# Designing a minibinder for ribosomal protein uL22

The target is large ribosomal subunit protein uL22 from Brachyspira: MDYKVKVRYLRIGRRKVARLLPFVKGEYVNHAISNLATMPQMSSVVLRKAIKSGIANAIFQSRNINPDTLWVKTAFVDKAPTLKRIRAASRGSADPILKRLSHITIILSDDKKPEKKKLKAKSAKTEEAPKAAEV

The starting binder has 73 residues: SEYEEYRRRLMRFIERMRRYRANPEDEELYREAQEAYDELAESFDDPAFVEWLQRFEETEPELFEEFMSFMFQ

Folding the sequences together gives this model.
Amino acid sequence: MDYKVKVRYLRIGRRKVARLLPFVKGEYVNHAISNLATMPQMSSVVLRKAIKSGIANAIFQSRNINPDTLWVKTAFVDKAPTLKRIRAASRGSADPILKRLSHITIILSDDKKPEKKKLKAKSAKTEEAPKAAEV
Amino acid sequence: SEYEEYRRRLMRFIERMRRYRANPEDEELYREAQEAYDELAESFDDPAFVEWLQRFEETEPELFEEFMSFMFQ
Repeated sequence: MDYKVKVRYLRIGRRKVARLLPFVKGEYVNHAISNLATMPQMSSVVLRKAIKSGIANAIFQSRNINPDTLWVKTAFVDKAPTLKRIRAASRGSADPILKRLSHITIILSDDKKPEKKKLKAKSAKTEEAPKAAEV
Repeated sequence: SEYEEYRRRLMRFIERMRRYRANPEDEELYREAQEAYDELAESFDDPAFVEWLQRFEETEPELFEEFMSFMFQ
């Protein structure tokens, strides 16, 4: 199952966030977060927060989700829609920072990357009892 | 210290965004929030700021979440 999350953020360097995406795509979310947490860049803080928001959304929608099975299927950054209340385009007085919003779009999946484990809940490992031991 | 300046800039940004959000049609408050953001953003390329911010998340989680809420809309 796929879980789409879209977040808007004050632009920190859309290209700086985009540069990190190849290191996150195709990774399990916990691994992606751990890798980002070691990076001394503001773009890594932003992207880590976005992934965490996606995990929270997936858990909200499906209570039985094991976060260890979630992986980043797709991730990209686009320009955000304009903030209507900003009069920065008006003449002369403002260079509005708040027009600098970008969107981060993340699709998480709990499906198995390329292979299908058919032996029932092999990824859950036992039936369920030890799922706490795995997290 | 360096950490005191990071905190000062972060708190100034938070305070000015609070005022702007309360009166979003006030162009002066918008401009003041923009200036506070630009000053804070000078630190974004500094690895020491990012390391400090990560500790700030641990020690001041409510303020960190408020800061991030202004970064994420």

The site spans a target strand (K6 to L10), the loop after it (R11, I12), a helical face (M42, V45, R48, K49, A50) and a long loop around I97 and L98. It mixes hydrophobic patches with positive charges.

None of these binders was made or tested; all structures and binding effects are predictions. Mutations are always in the binder, and each mutant is compared with the current lead, initially the starting sequence.

## V50S/E57F

Binder V50 rests on target P40, Q41 and M42, while E57 forms a salt bridge with target R48. What happens when both change?

Computed binding drops sharply, and no reliable pose emerges. Serine offers less hydrophobic surface and phenylalanine has no charge, so either could be responsible.

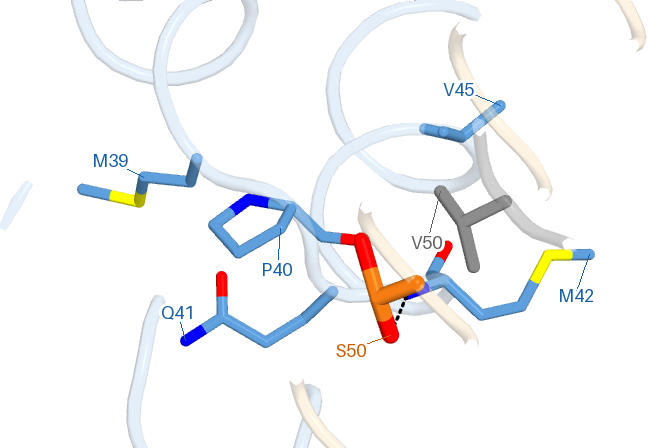
V50S near target P40, Q41 and M42, with the old side chain gray, the new one orange and target residues blue. Only one of the repeated predictions is pictured each time, with dashes for its possible hydrogen bonds; the text follows the consensus of the predictions, so the two can differ.

## E57Y

Can tyrosine stand in for the glutamate that pairs with target R48?

This mutation is expected to reduce affinity greatly and leaves the pose uncertain. A ring can lie against arginine, but this position probably needs the negative charge.

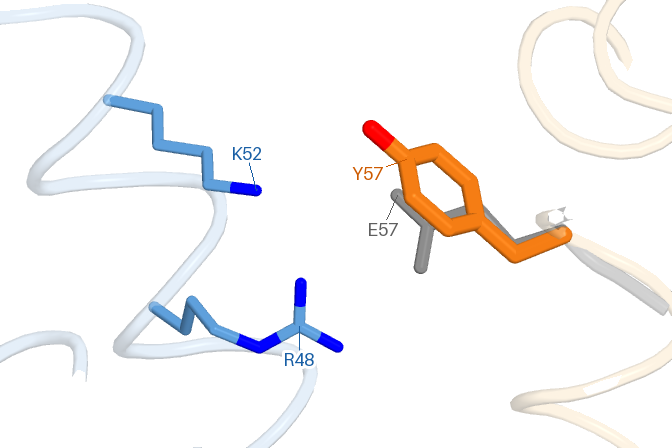
E57Y, overlaid on the lead's pose, near target R48 and K52.

## A41S/F72I

Binder A41 has no stable contact, whereas F72, near the C-terminus, touches target V7, Y9, V46, K49 and A50. How do serine and isoleucine compare?

Computed binding rises sharply, making this mutant the current lead. The pose shifts: S41 meets target R11, and I72 keeps only K49 and A50. Binder Y37 gains a hydrogen bond to the target's Y9 backbone, F44 reaches R11, and Q54 settles on V45, though a few other contacts disappear. A smaller residue at 72 may let the binder reseat, but neither mutation can be credited alone.

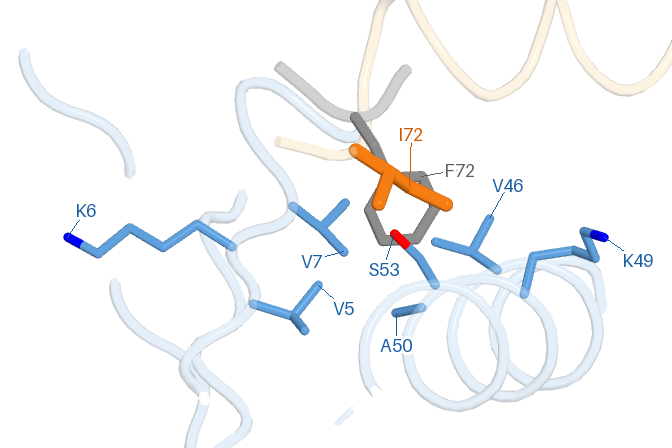
F72I near target V7, K49 and A50, with the old binder overlaid on the new pose.

## F49L

Binder F49, in helix 3, only grazes target M42. Will leucine do?

Computed binding falls steeply, with no dependable pose. So faint a contact hardly explains this; the ring may support the binder's own fold.

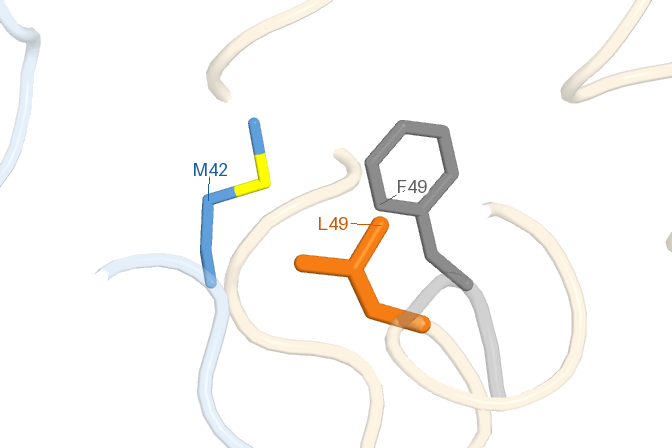
F49L, overlaid on the lead's pose, near target M42.

## P47E/Q54H

Binder P47 brushes target P40, and Q54 lies on target V45. What do glutamate and histidine bring?

The pair is expected to reduce affinity greatly. E47 packs against P40, but H54 only skims target A37, V45 and R48. The pose shifts, and losing both of binder Y37's hydrogen bonds to the target backbone may account for much of the cost.

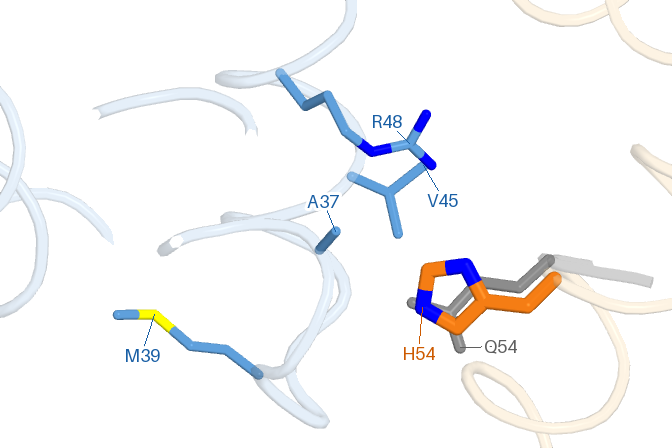
Q54H near target A37, V45 and R48.

## Q34I/P47E

Binder Q34 has no persistent contact in the current lead, and P47 just reaches target P40. How does this pairing fare?

Computed binding goes far down, and the pose is unresolved. Both mutants containing P47E fare poorly, hinting that proline helps shape the start of helix 3.

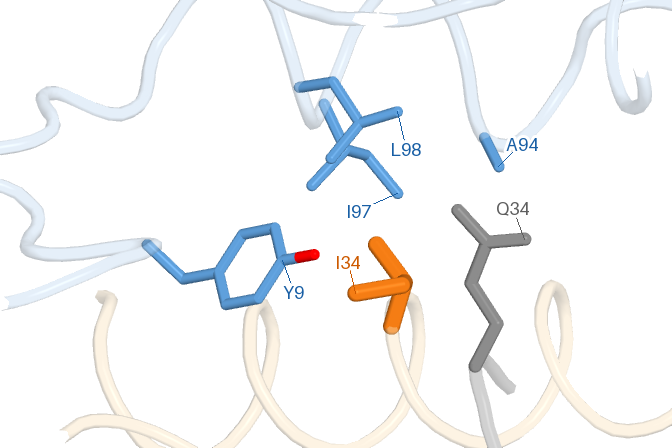
Q34I near target Y9, I97 and L98.

## Q54H

What does histidine do alone, replacing the glutamine on target V45?

Computed binding goes down, though less than with P47E included. H54 makes only glancing contacts. As the pose shifts, binder M68 gains target V46 while F64 loses K49. The rigid ring probably fits V45 less well than flexible glutamine.

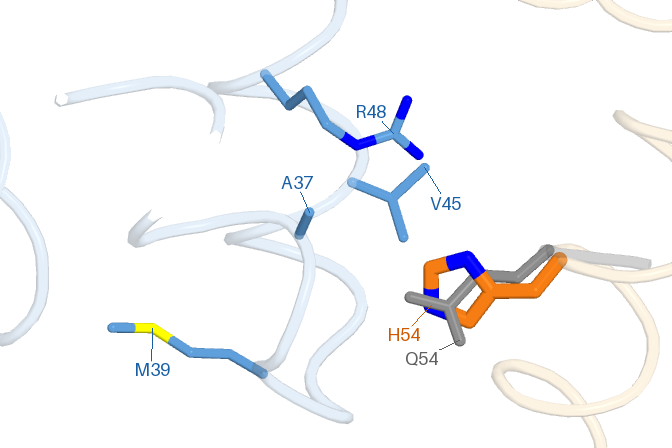
Q54H near target A37, M39, V45 and R48.

## L53Q/E57A

Binder L53 covers target M42, and E57 pairs with R48. Can a polar residue and a small one take over?

A large drop in computed binding follows, without a credible pose. Losing the salt bridge could suffice, as E57Y suggests, so glutamine's share is unknown.

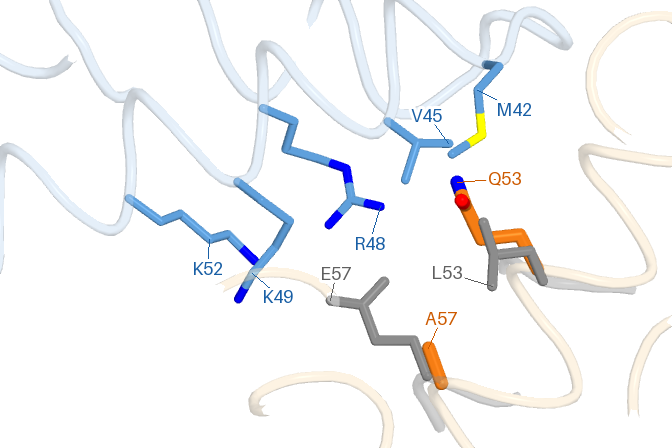
L53Q/E57A, overlaid on the lead's pose, near target M42 and R48.

## E65V/Q73R

Binder E65 forms a salt bridge with target K49. Q73 bonds backbone to backbone with target K6 and leans on R8. What follows from changing both?

The mutant is expected to reduce affinity considerably, and its placement is uncertain. Both mutations make the binder more positive, which plausibly clashes with this basic surface.

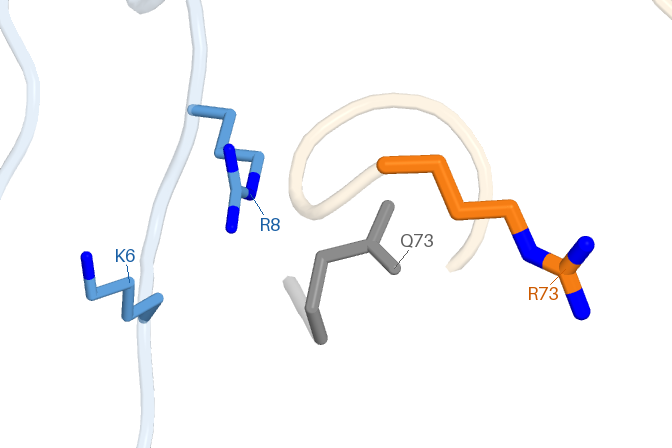
Q73R, overlaid on the lead's pose, near target K6 and R8.

## D38L/V50L

Binder D38 now pairs with target R11, while V50 sits on P40, Q41 and M42. Do two leucines suit these spots?

Computed binding plunges, and no pose is convincing. L38 cannot form the salt bridge and L50 may crowd its patch, but their effects cannot be separated.

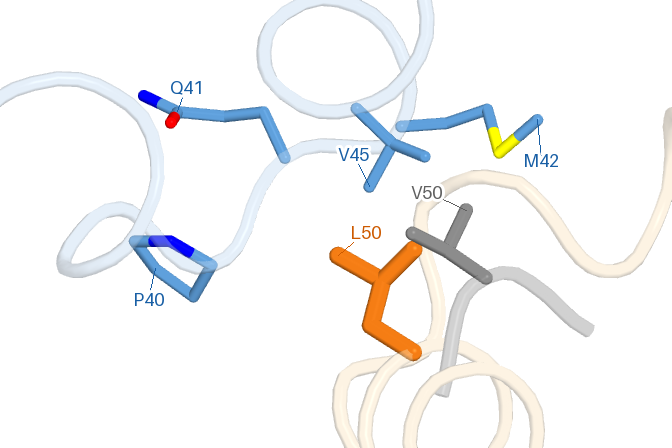
V50L near target P40, Q41 and M42.

## I72Q

Binder I72 lies against target K49 and A50. Could glutamine serve here?

It is expected to reduce affinity greatly, with no trustworthy pose. Alanine and the carbon stem of lysine probably need a nonpolar partner.

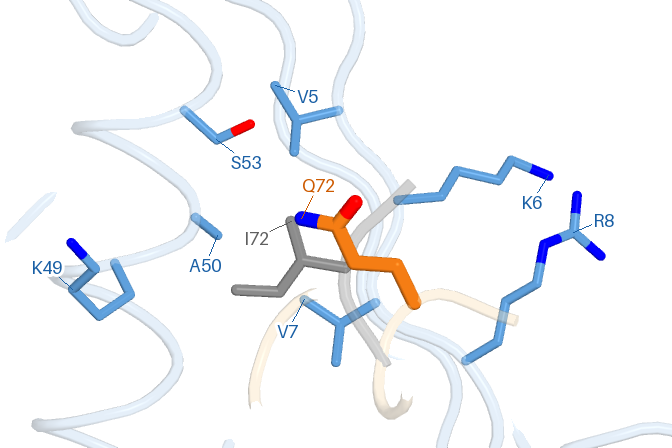
I72Q, overlaid on the lead's pose, near target K49 and A50.

## Q34I/S43L

Neither Q34 nor S43, both in binder helix 2, holds a lasting target contact. What if both become hydrophobic?

Computed binding goes up, and this becomes the current lead. I34 packs against target L83 and I97, and binder R31 now touches target R87. L43 makes no stable contact, though it might steady the helix. The hydrophobic patch is a plausible but unisolated cause. The result also casts more suspicion on P47E, Q34I's earlier partner.

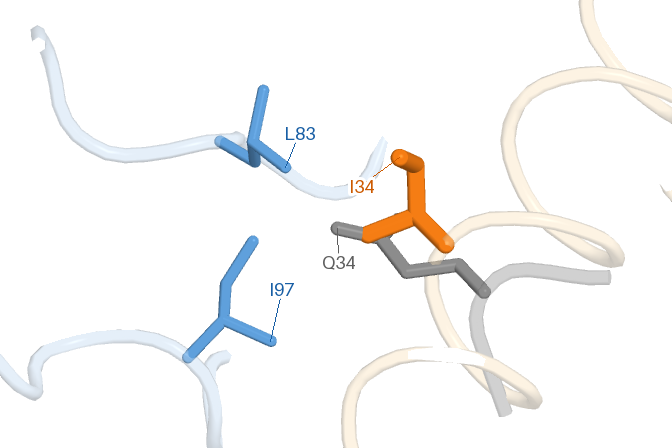
Q34I near target L83 and I97.

## L53R/M68S

Binder L53 contacts target M42, and M68 lies on V46 and K49. How are arginine and serine received?

Computed binding declines steeply, leaving the pose undetermined. Both mutations strip hydrophobic cover from the target helix, and either may be costly.

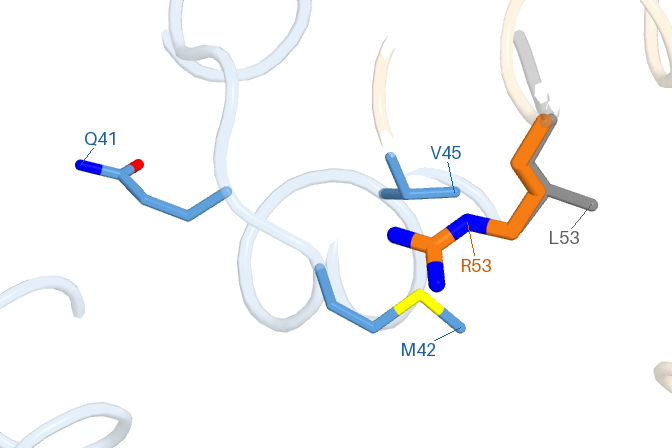
L53R, overlaid on the lead's pose, near target Q41, M42 and V45.

## Q54Y/M71R

Binder Q54 touches target V45. M71 rests on target L10 and bonds through its backbone to R8. Is there a place for tyrosine and arginine?

Together they are expected to reduce affinity greatly, and no clear pose results. Tyrosine may fit poorly, as histidine seemed to, while arginine could be repelled by R8.

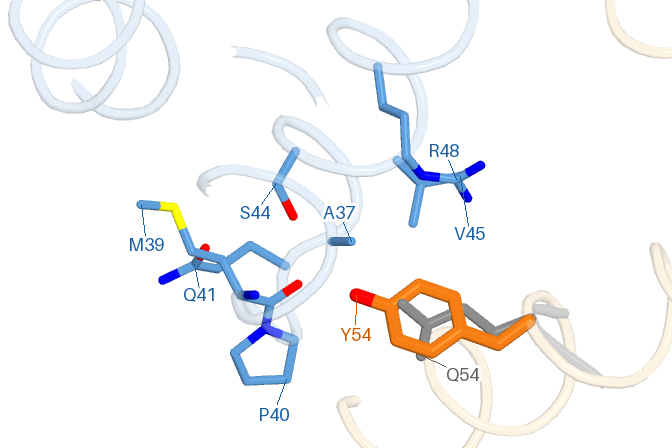
Q54Y, overlaid on the lead's pose, near target V45 and R48.

## R31L

Binder R31 touches target R87 and lies near the positive charges of both R85 and R87. What does leucine change?

The mutation is expected to enhance affinity and is carried forward. L31 packs on R85, and binder D38 trades target I97 for L98. Leucine probably relieves repulsion while still covering an arginine's carbon stem.

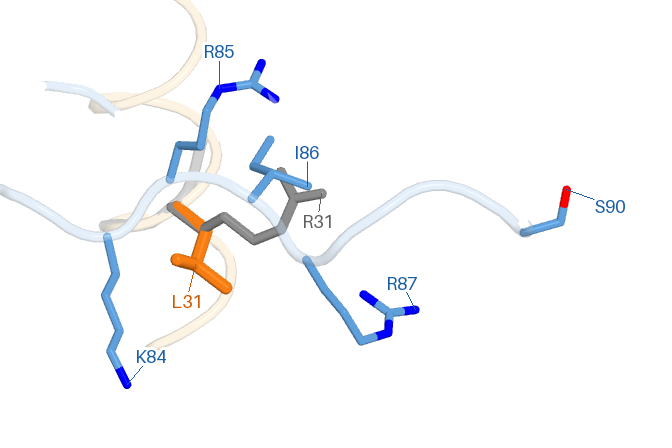
R31L near target R85 and R87.

## L53F/F67V

Binder L53 and F67 both press on target M42. Can one grow while the other shrinks?

Computed binding goes down by a wide margin, with no settled pose. Both remain hydrophobic, so shape probably matters at one position or both.

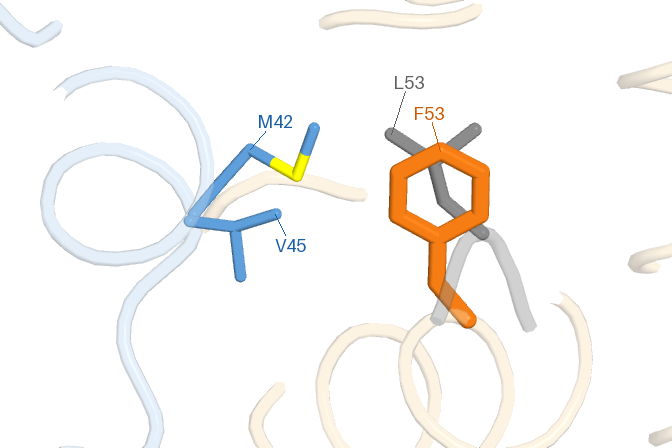
L53F near target M42 and V45.

## M68D

Binder M68 lies along target K49. How does a negative charge fare beside that lysine?

Aspartate is expected to reduce affinity greatly. The binder adopts a different pose, where D68 forms a salt bridge with target R8 and a hydrogen bond with Y9. These apparently cannot replace methionine's packing in the earlier arrangement.

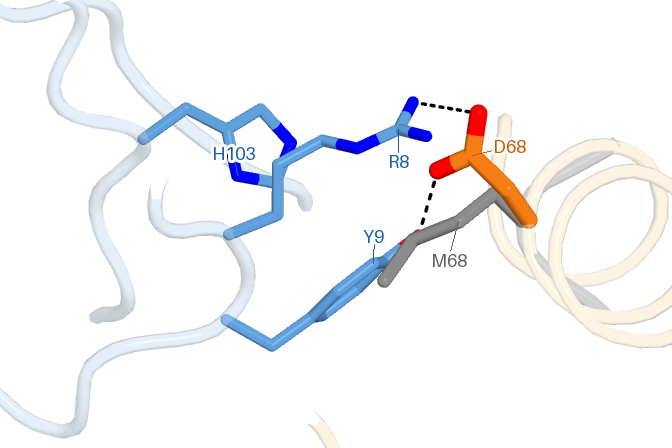
M68D near target R8, Y9 and H103, with the old binder overlaid on the new pose.

## I72W

Would tryptophan suit the spot where binder I72 meets target K49 and A50?

Computed binding drops heavily, and the pose is in doubt. Alongside F72I and I72Q, this suggests a preference for a compact hydrophobic residue.

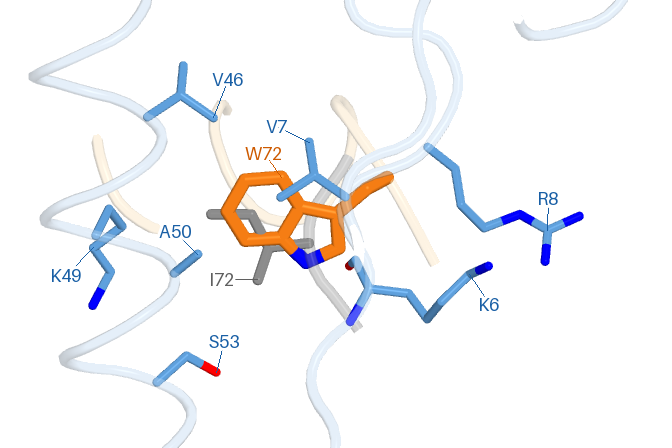
I72W, overlaid on the lead's pose, near target V7, K49 and A50.

## The resulting design

The best design carries R31L/Q34I/A41S/S43L/F72I: SEYEEYRRRLMRFIERMRRYRANPEDEELYLEAIEAYDELSELFDDPAFVEWLQRFEETEPELFEEFMSFMIQ

Its computed binding is far above that of the start, and its interface is confidently predicted.

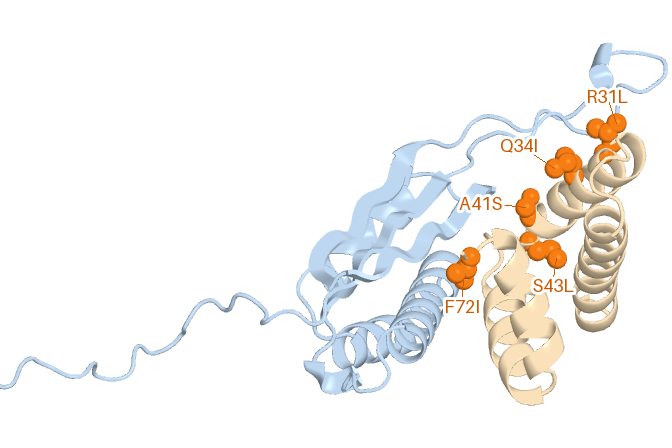
The final complex, with the target pale blue, the binder pale orange and changed side chains as orange spheres.

## What this target wants

The predictions favor close hydrophobic packing on the target helix: binder F44, V50, L53 and F67 around M42, and F64, M68 and a compact I72 along K49. Flexible Q54 suits target V45. At the target's long loop, they favor nonpolar L31 against R85 and, less certainly, I34 against L83.

Acidic binder residues meet the surrounding charges: D38 with target R11, D45 with K16, E57 with R48 and E65 with K49. Only E57 was changed alone. Binder Y37, M71 and Q73 hydrogen-bond to the backbone of the target strand and adjoining loop, and S41 bonds to R11.

The predictions argue against breaking those salt bridges, placing positive charge near target arginines, putting rings at binder positions 54 or 72, or making 68 or 72 polar. They also favor keeping binder F49 and probably P47, although both make little contact with the target.